The target is the spore protein YabP, or possibly one domain of it: MAEGTKKDTRHKLTLEDRERMSITGVLDVLSFDEESIIAETEKGMLILRGNNIHVGKLNLDEGEVSIDGAIDSIEYSENGITKTKNSFLNRIFK

The starting binder is a nanobody: QVQLQESGGGLVQPGGSLRLSCAASGTTSSANTMGWYRQAPGKERELVASISYRGETLYAESVEGRFTISRDNVKNTLYLQMNSLKPEDTAMYYCRDMENNSWGQGTQVTVSS

Structure prediction before any mutation:
């Protein structure tokens, strides 16, 4: 890499008290409700499950998302974007 | 298959308002998670606003308080009310059915002083 990339946004996930989550490196939010959030990140598809989950802040210019709620599970998938998104969503919503 | 048709774009002065519409056809009217995306010149396409199956809404920080997403499940139409428009809102706006991964063709919004 010869270019000096000033904004090297890495994927980070910080979870406090299993109730407050901060995520960087987020490319898109594909699905959300009070029990789950599915997001596309630089490191794969991220699936969050829990209760009373809400997206508190969404800044995709900076790739930042904050989430509040009771977090039960955090899962990543490395599947492809277009076809895998459809298959992934079907698996999640069963 | 879902077909999406956007309308309502145009040229508007800063501080103005526009209402975008996206008519969905060809698939059941079951509520899917829907979103509005935009692509400004030289930038990647980005999510602007989304509305979930249950009606919960999500907004990008840059438009929160100015844009309102809504939908009419009887008409299968998704809306984006855009108020207090700024030059940086200039972009091609796309409607997306996020569960079927279907996109409309886009409608141009230009905010020019």
């Amino acid at each position: 890499m010869a270019e000096g990339t000033k904004k090297d946004t890495r994927h980070k996930l910080t979870l406090e008290d299993r109730e407050r989550m901060s995520i960087t490196g987020v490319l898109d939010v594909l699905s959300f409700d009070e029990e789950s959030i599915i997001a596309e990140t630089e490191k794969g598809m991220l699936i969050l499950r829990g209760n009373n989950i809400h997206v508190g802040k969404l800044n995709l210019d900076e790739g930042e998302v904050s989430i509040d709620g009771a977090i039960d599970s955090i899962e990543y998938s490395e599947n492809g974007i277009t076809k895998t998104k459809n298959s992934f969503l079907n698996r999640i919503f069963k | 298959q879902v077909q999406l048709q956007e309308s309502g774009g145009g040229l508007v002065q800063p501080g103005g308002s526009l209402r975008l519409s996206c008519a969905a056809s060809g698939t059941t009217s079951s509520a899917n998670t829907m979103g509005w995306y935009r692509q400004a010149p030289g930038k990647e396409r980005e999510l602007v606003a989304s509305i979930s199956y249950r009606g919960e809404t999500l907004y990008a920080e840059s438009v929160e308080g100015r844009f309102t997403i809504s939908r009419d499940n009887v008409k299968n139409t998704l809306y984006l009310q855009m108020n207090s428009l700024k030059p940086e809102d200039t972009a091609m706006y796309y409607c997306r059915d996020m569960e079927n991964n279907s996109w409309g063709q886009g409608t141009q919004v230009t905010v020019s002083s």

Numbering runs sequentially along each chain, not by an antibody scheme. The site lies mainly on the target's strands at 28–33 and 55–59. At the start, binder S50, S52, E56 and L58 gather around target F32, binder Y37 and R96 engage target D28, and binder E61 pairs its backbone with that of target L58. All structures and changes in binding here are computed predictions, unconfirmed by experiment. Each variant makes replacements in the working design, the best one up to that point, and is compared with it.

Is T33V harmful or helpful? Harmful, the prediction says. Binder T33, in CDR1, only grazes target F32. Valine swaps its hydroxyl for a methyl group, and the variant cannot be placed reliably on the target. So faint a contact does not explain the loss.

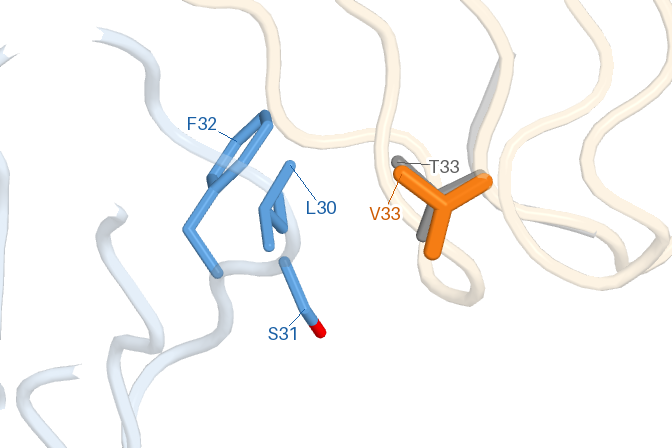
T33V, overlaid on the earlier design's pose near target L30, S31 and F32, with the old side chain gray, the new one orange and target residues blue. Each close-up shows one of several predicted models, with close polar atoms joined by dashes; the text goes by what most predictions agree on, which may be fewer bonds.

Should I expect T33V/S52N to boost binding? Yes, a large boost is predicted, and this becomes the working design. In CDR2, N52 rests against target F32 as serine did, but its longer amide side chain also hydrogen-bonds to that residue's backbone. Binder Y53 gains a hydrogen bond to target D33, binder E56 loses its packing against F32, and V33 brushes target L30 and S31. Since T33V alone hurts, the gain probably comes from N52, alone or in partnership with valine.

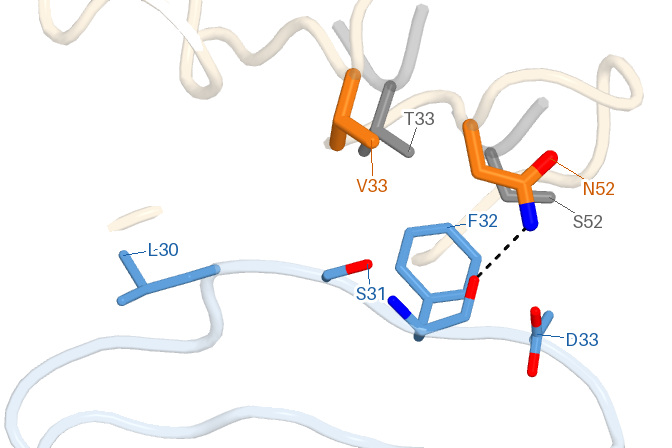
S52N and T33V beside target L30, S31, F32 and D33.

Is binding impaired by S50F? Yes, severely, in the model. The small CDR2 serine sits against target F32, and with phenylalanine no dependable binding arrangement emerges. There is probably no room for a second ring.

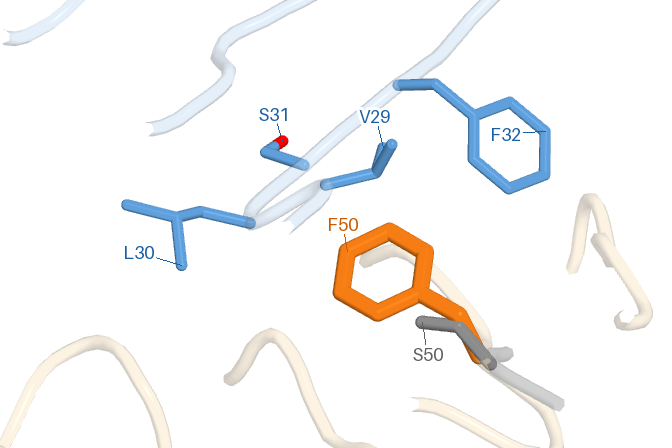
S50F beside target V29, L30, S31 and F32.

Should I prioritize R96K when choosing which binders to make? No, predicted binding falls. R96, in CDR3, forms a salt bridge with target D28, despite lying near the positive target K85. Lysine keeps the charge but makes no lasting contact, suggesting that the bridge needs arginine's reach and broad guanidinium group.

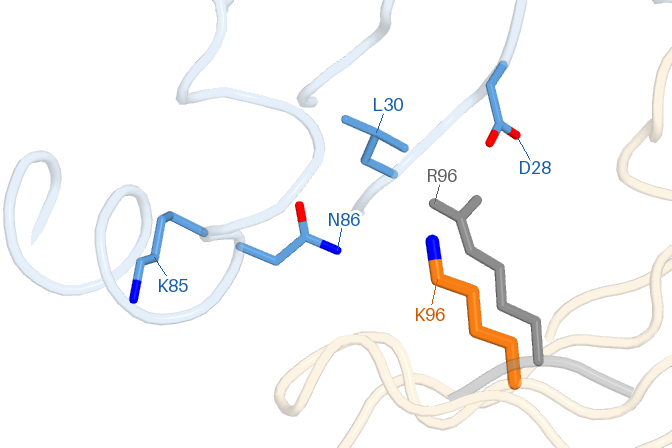
R96K near target D28, L30, K85 and N86.

Would you expect N52Y/E56M to help this binder engage the target? No, it should greatly hinder engagement. Methionine removes a CDR2 negative charge near target E34, but tyrosine replaces the amide that bonds to the backbone of target F32. The model finds no convincing fit, perhaps because of that lost bond and the added bulk, though neither replacement is tested alone.

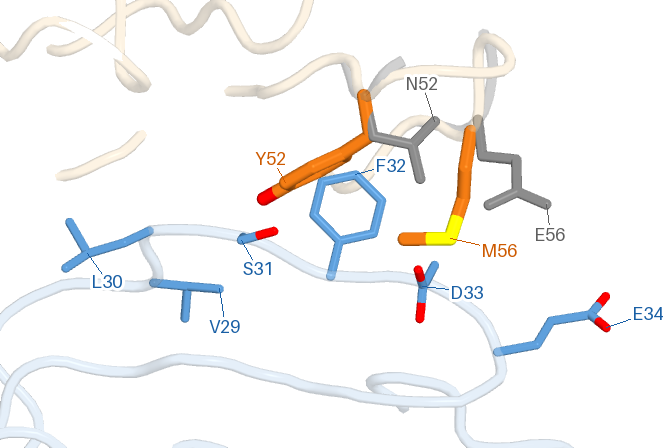
N52Y and E56M, overlaid on the earlier pose along target V29 to E34.

Is I51A/N52H/R54K/L58M harmful or helpful? Very harmful, by prediction, with the binder's placement left uncertain. Binder I51 and R54 only skim target F32 and E35, respectively. Binder N52 supplies the backbone hydrogen bond, and binder L58 nestles among target V29, F32, V55 and L58. Disturbing these last two CDR2 positions is the likelier cause, but the blame cannot be divided.

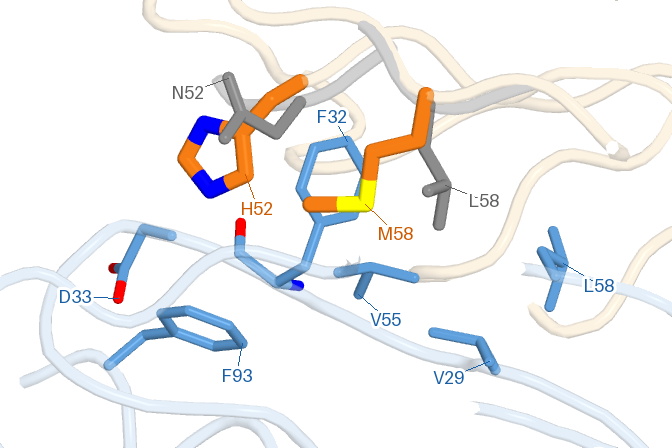
L58M and N52H, overlaid on the earlier pose near target V29, F32, D33, V55 and L58.

Should I expect M98I/N101G to boost binding? No, a decline is predicted. In CDR3, I98 leans on target L30 just as methionine does, while G101 keeps a light touch on target N86 and loses one on K85. These small differences do not clearly account for the result.

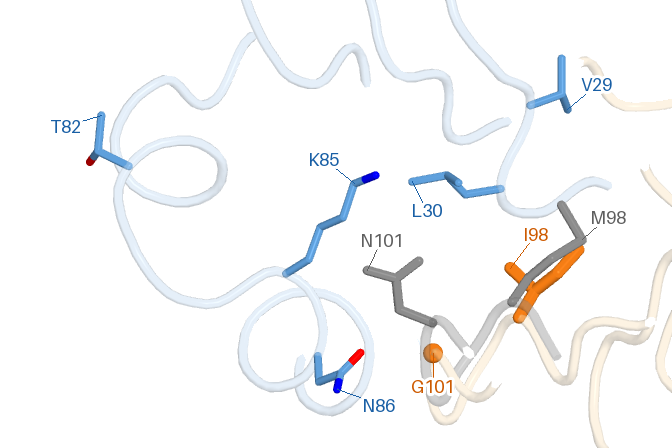
M98I and N101G near target V29, L30, K85 and N86.

Is binding impaired by N52S/T57I? Yes, predicted binding drops sharply, and no reliable complex forms in the model. Restoring serine removes the amide that reaches the backbone of target F32, which binder T57 merely brushes. This fits an important role for N52, although the bulkier I57 may contribute.

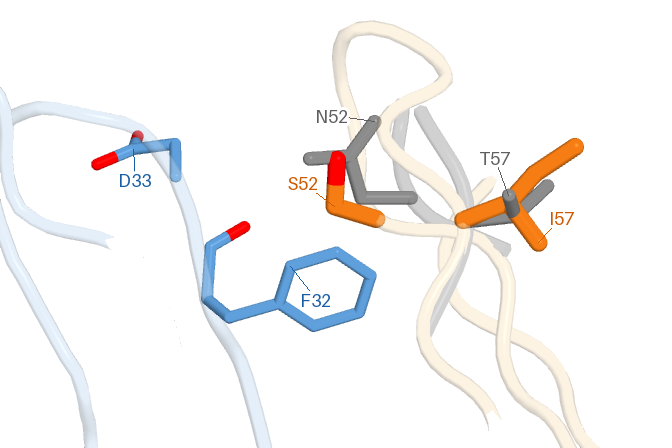
N52S and T57I, overlaid on the earlier pose beside target F32 and D33.

Should I prioritize V33L/L58M/R96K/N100H? No, computed binding falls steeply and the binder has no well-defined position. Binder V33 and N100 have only glancing contacts, but binder L58 fills the hydrophobic patch and R96 bridges to target D28. R96K already hurts alone, and the other replacements may add to the damage.

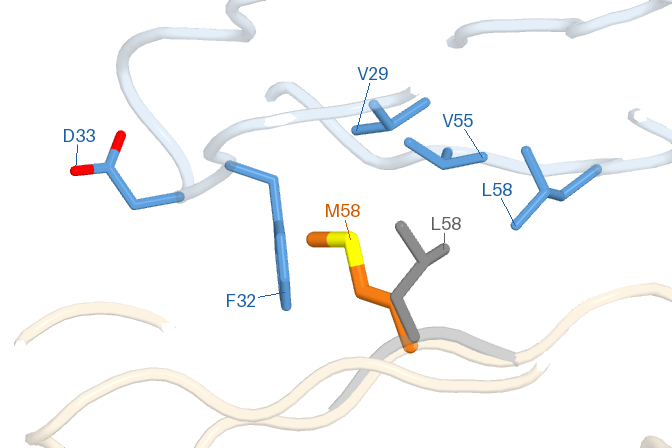
L58M, overlaid on the earlier pose near target V29, F32, V55 and L58.

Would you expect I51P to help the binder engage the target? No, it should be a major hindrance. Binder I51 hardly meets target F32, yet proline leaves the docking unresolved. Proline restricts the backbone and lacks an amide hydrogen, so it may distort the stretch carrying binder S50 and N52.

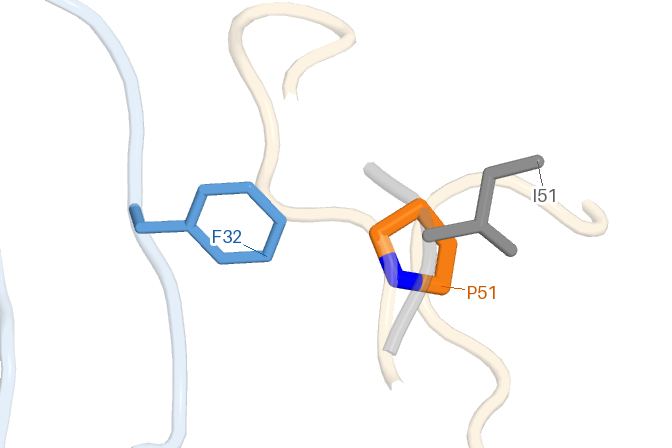
I51P, overlaid on the earlier pose beside target F32.

Is T28I/Y53P/E56S/N101G harmful or helpful? Strongly harmful, according to the model. P53 loses tyrosine's hydrogen bond to target D33 and may also bend CDR2. S56 sheds the charge near target E34 and grazes F32, G101 loses its faint contacts, and binder position 28 stays clear of the target. Y53P is a plausible but unproven culprit.

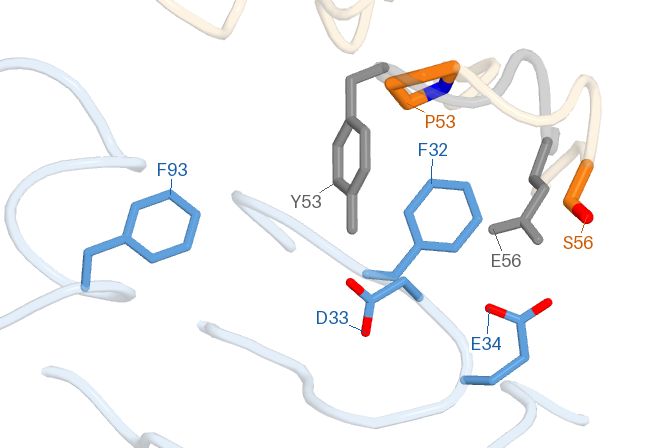
E56S and Y53P near target F32, D33, E34 and F93.

Should I expect Y59F to boost binding? No, expect little change in predicted binding. With or without its hydroxyl, this CDR2 ring only skims target L58, so the hydroxyl seems dispensable. The working design stays as it is.

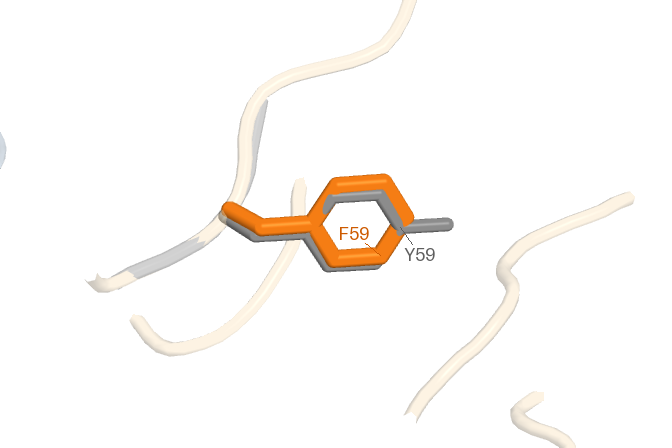
Y59F, with no target residue close enough to be drawn.

Is binding impaired by E56Q? Not at all; it is predicted to improve, and the replacement is carried forward. Binder E56 holds a negative charge near target E34. Glutamine is similar in size but neutral, and lightly touches target F32, D33 and E34. Relief of repulsion is the likely benefit.

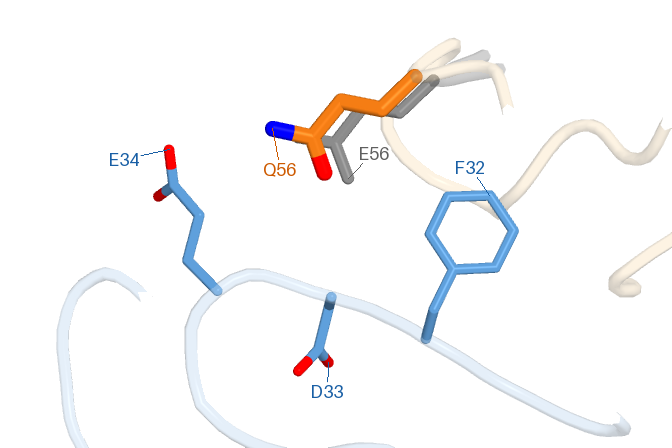
E56Q beside target F32, D33 and E34.

Should I prioritize V33I/R54T/Y59I/M98N? Yes, predicted binding rises, making this the new working design. The larger I33 settles against target S31 and L89, where valine only brushed L30 and S31. N98 trades methionine's packing against target L30 for a hydrogen bond to its backbone. T54 gives up the salt bridge that R54 makes with target E34 in the E56Q design, and I59 still just grazes target L58. The new contacts at binder 33 and 98 are candidate explanations.

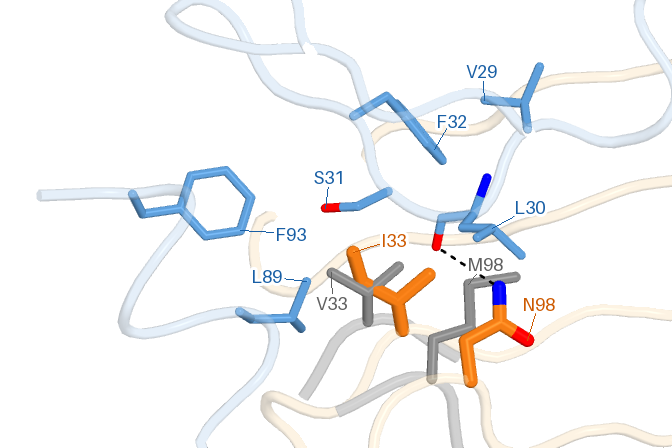
V33I and M98N near target L30, S31, F32 and L89.

Would you expect T54R/I59Y to help the binder engage the target? No, modelled engagement seems unaffected, and the reversions are not kept. R54 regains its salt bridge to target E34, and Y59 remains marginal beside target L58. The bridge may be too exposed to water to add much. This points to V33I, M98N or both as the source of the preceding gain.

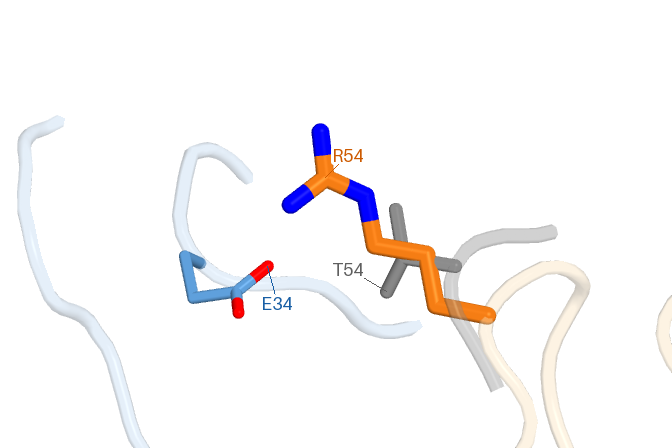
T54R beside target E34.

Is L58Y harmful or helpful? Very harmful, the computation suggests. Binder L58 fits against target V29, F32, V55 and L58, whereas tyrosine yields no trustworthy placement. Its larger ring and polar hydroxyl probably suit this snug, greasy patch poorly.

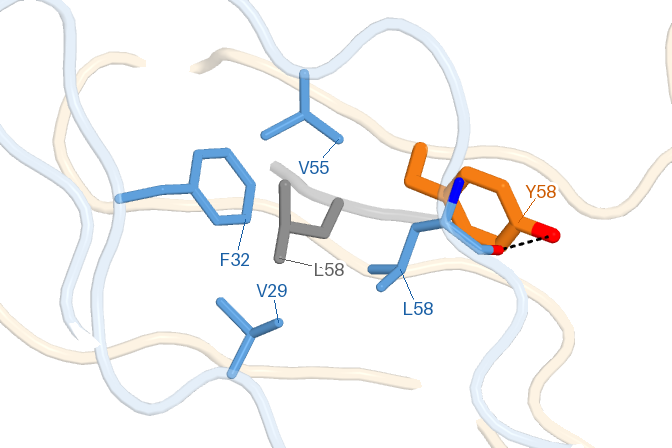
L58Y among target V29, F32, V55 and L58.

Should I expect I33P/Y53S/L58R/I59L to boost binding? No, expect a steep predicted decline, with no settled binding mode. The variant removes the isoleucine lying against target S31 and L89 and the tyrosine that rests on and bonds to target D33. It also puts a charge at binder 58, facing the hydrophobic patch. Any of these could matter, probably more than the peripheral I59L.

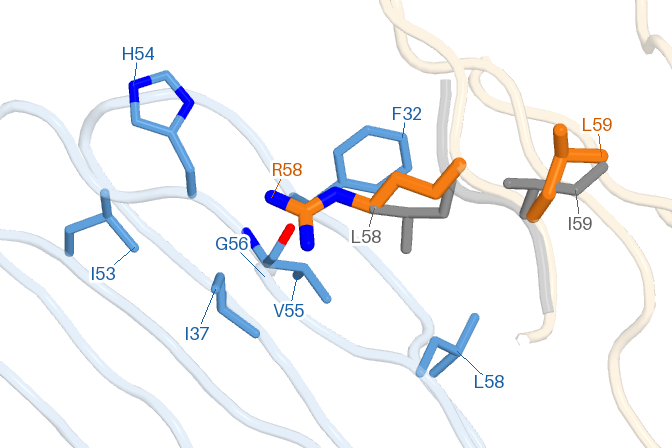
L58R and I59L, overlaid on the earlier pose near target F32, I37, V55 and L58.

Is binding impaired by E99D? No, it is predicted to be preserved, though without a gain the replacement is dropped. In CDR3, E99 lies against target L89. The shorter aspartate instead contacts target F88 and R91, forming a salt bridge with the latter. The two arrangements seem about equivalent.

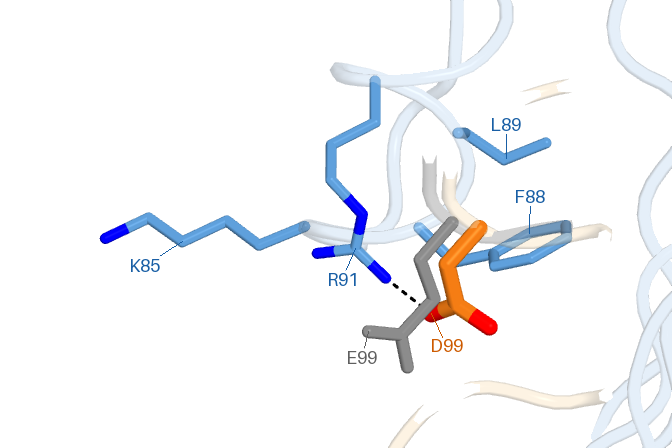
E99D near target K85, F88, L89 and R91.

Should I prioritize Q56E/R96H? No, predicted binding falls a long way. E56 contacts target F32 and hydrogen-bonds to target H54, but brings back the negative charge near target E34. H96, shorter than arginine and mostly neutral, loses the salt bridge to target D28. Earlier single replacements at both positions suggest that each contributes.

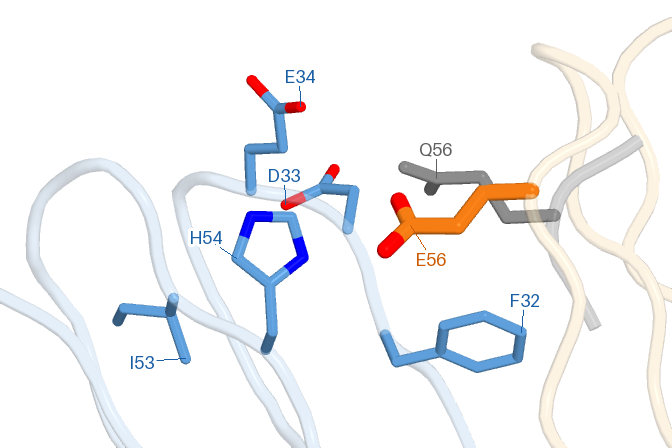
Q56E near target F32, D33, E34 and H54.

The best design overall carries T33I/S52N/R54T/E56Q/Y59I/M98N relative to the start. It is predicted to bind far better, with a confidently modelled interface: QVQLQESGGGLVQPGGSLRLSCAASGTTSSANIMGWYRQAPGKERELVASINYTGQTLIAESVEGRFTISRDNVKNTLYLQMNSLKPEDTAMYYCRDNENNSWGQGTQVTVSS

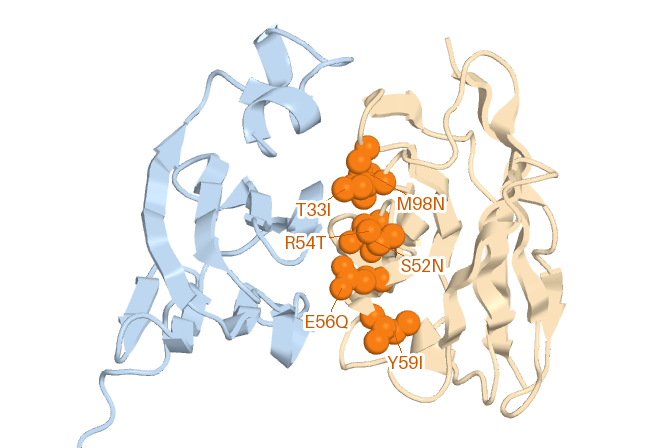
The final complex, with the target pale blue, the binder pale orange and side chains that differ from the start as orange spheres.

The predictions favor a binder that fits closely around target F32 and hydrogen-bonds to the neighboring backbone. That means a small serine at binder 50, asparagine at 52, and leucine at 58 for the patch formed by target V29, F32, V55 and L58. They favor arginine at binder 96 for target D28, and neutral glutamine at 56 beside target E34. With less certainty, because these are only changed in groups, they favor tyrosine at binder 53 for target D33, isoleucine at 33 for target S31 and L89, and asparagine at 98 for the backbone of target L30.

Framework contacts, never varied here, complete the modelled interface: binder Y37 meets target D28, K43 meets target D61, L47 meets target L60, and E61 meets target K57 and L58. Binder positions 54, 59 and 99 appear more tolerant, and an extra salt bridge there need not help. The predictions argue against large rings at binder 50 and 58, proline at 51, a negative charge at 56, and lysine or histidine in place of arginine at 96.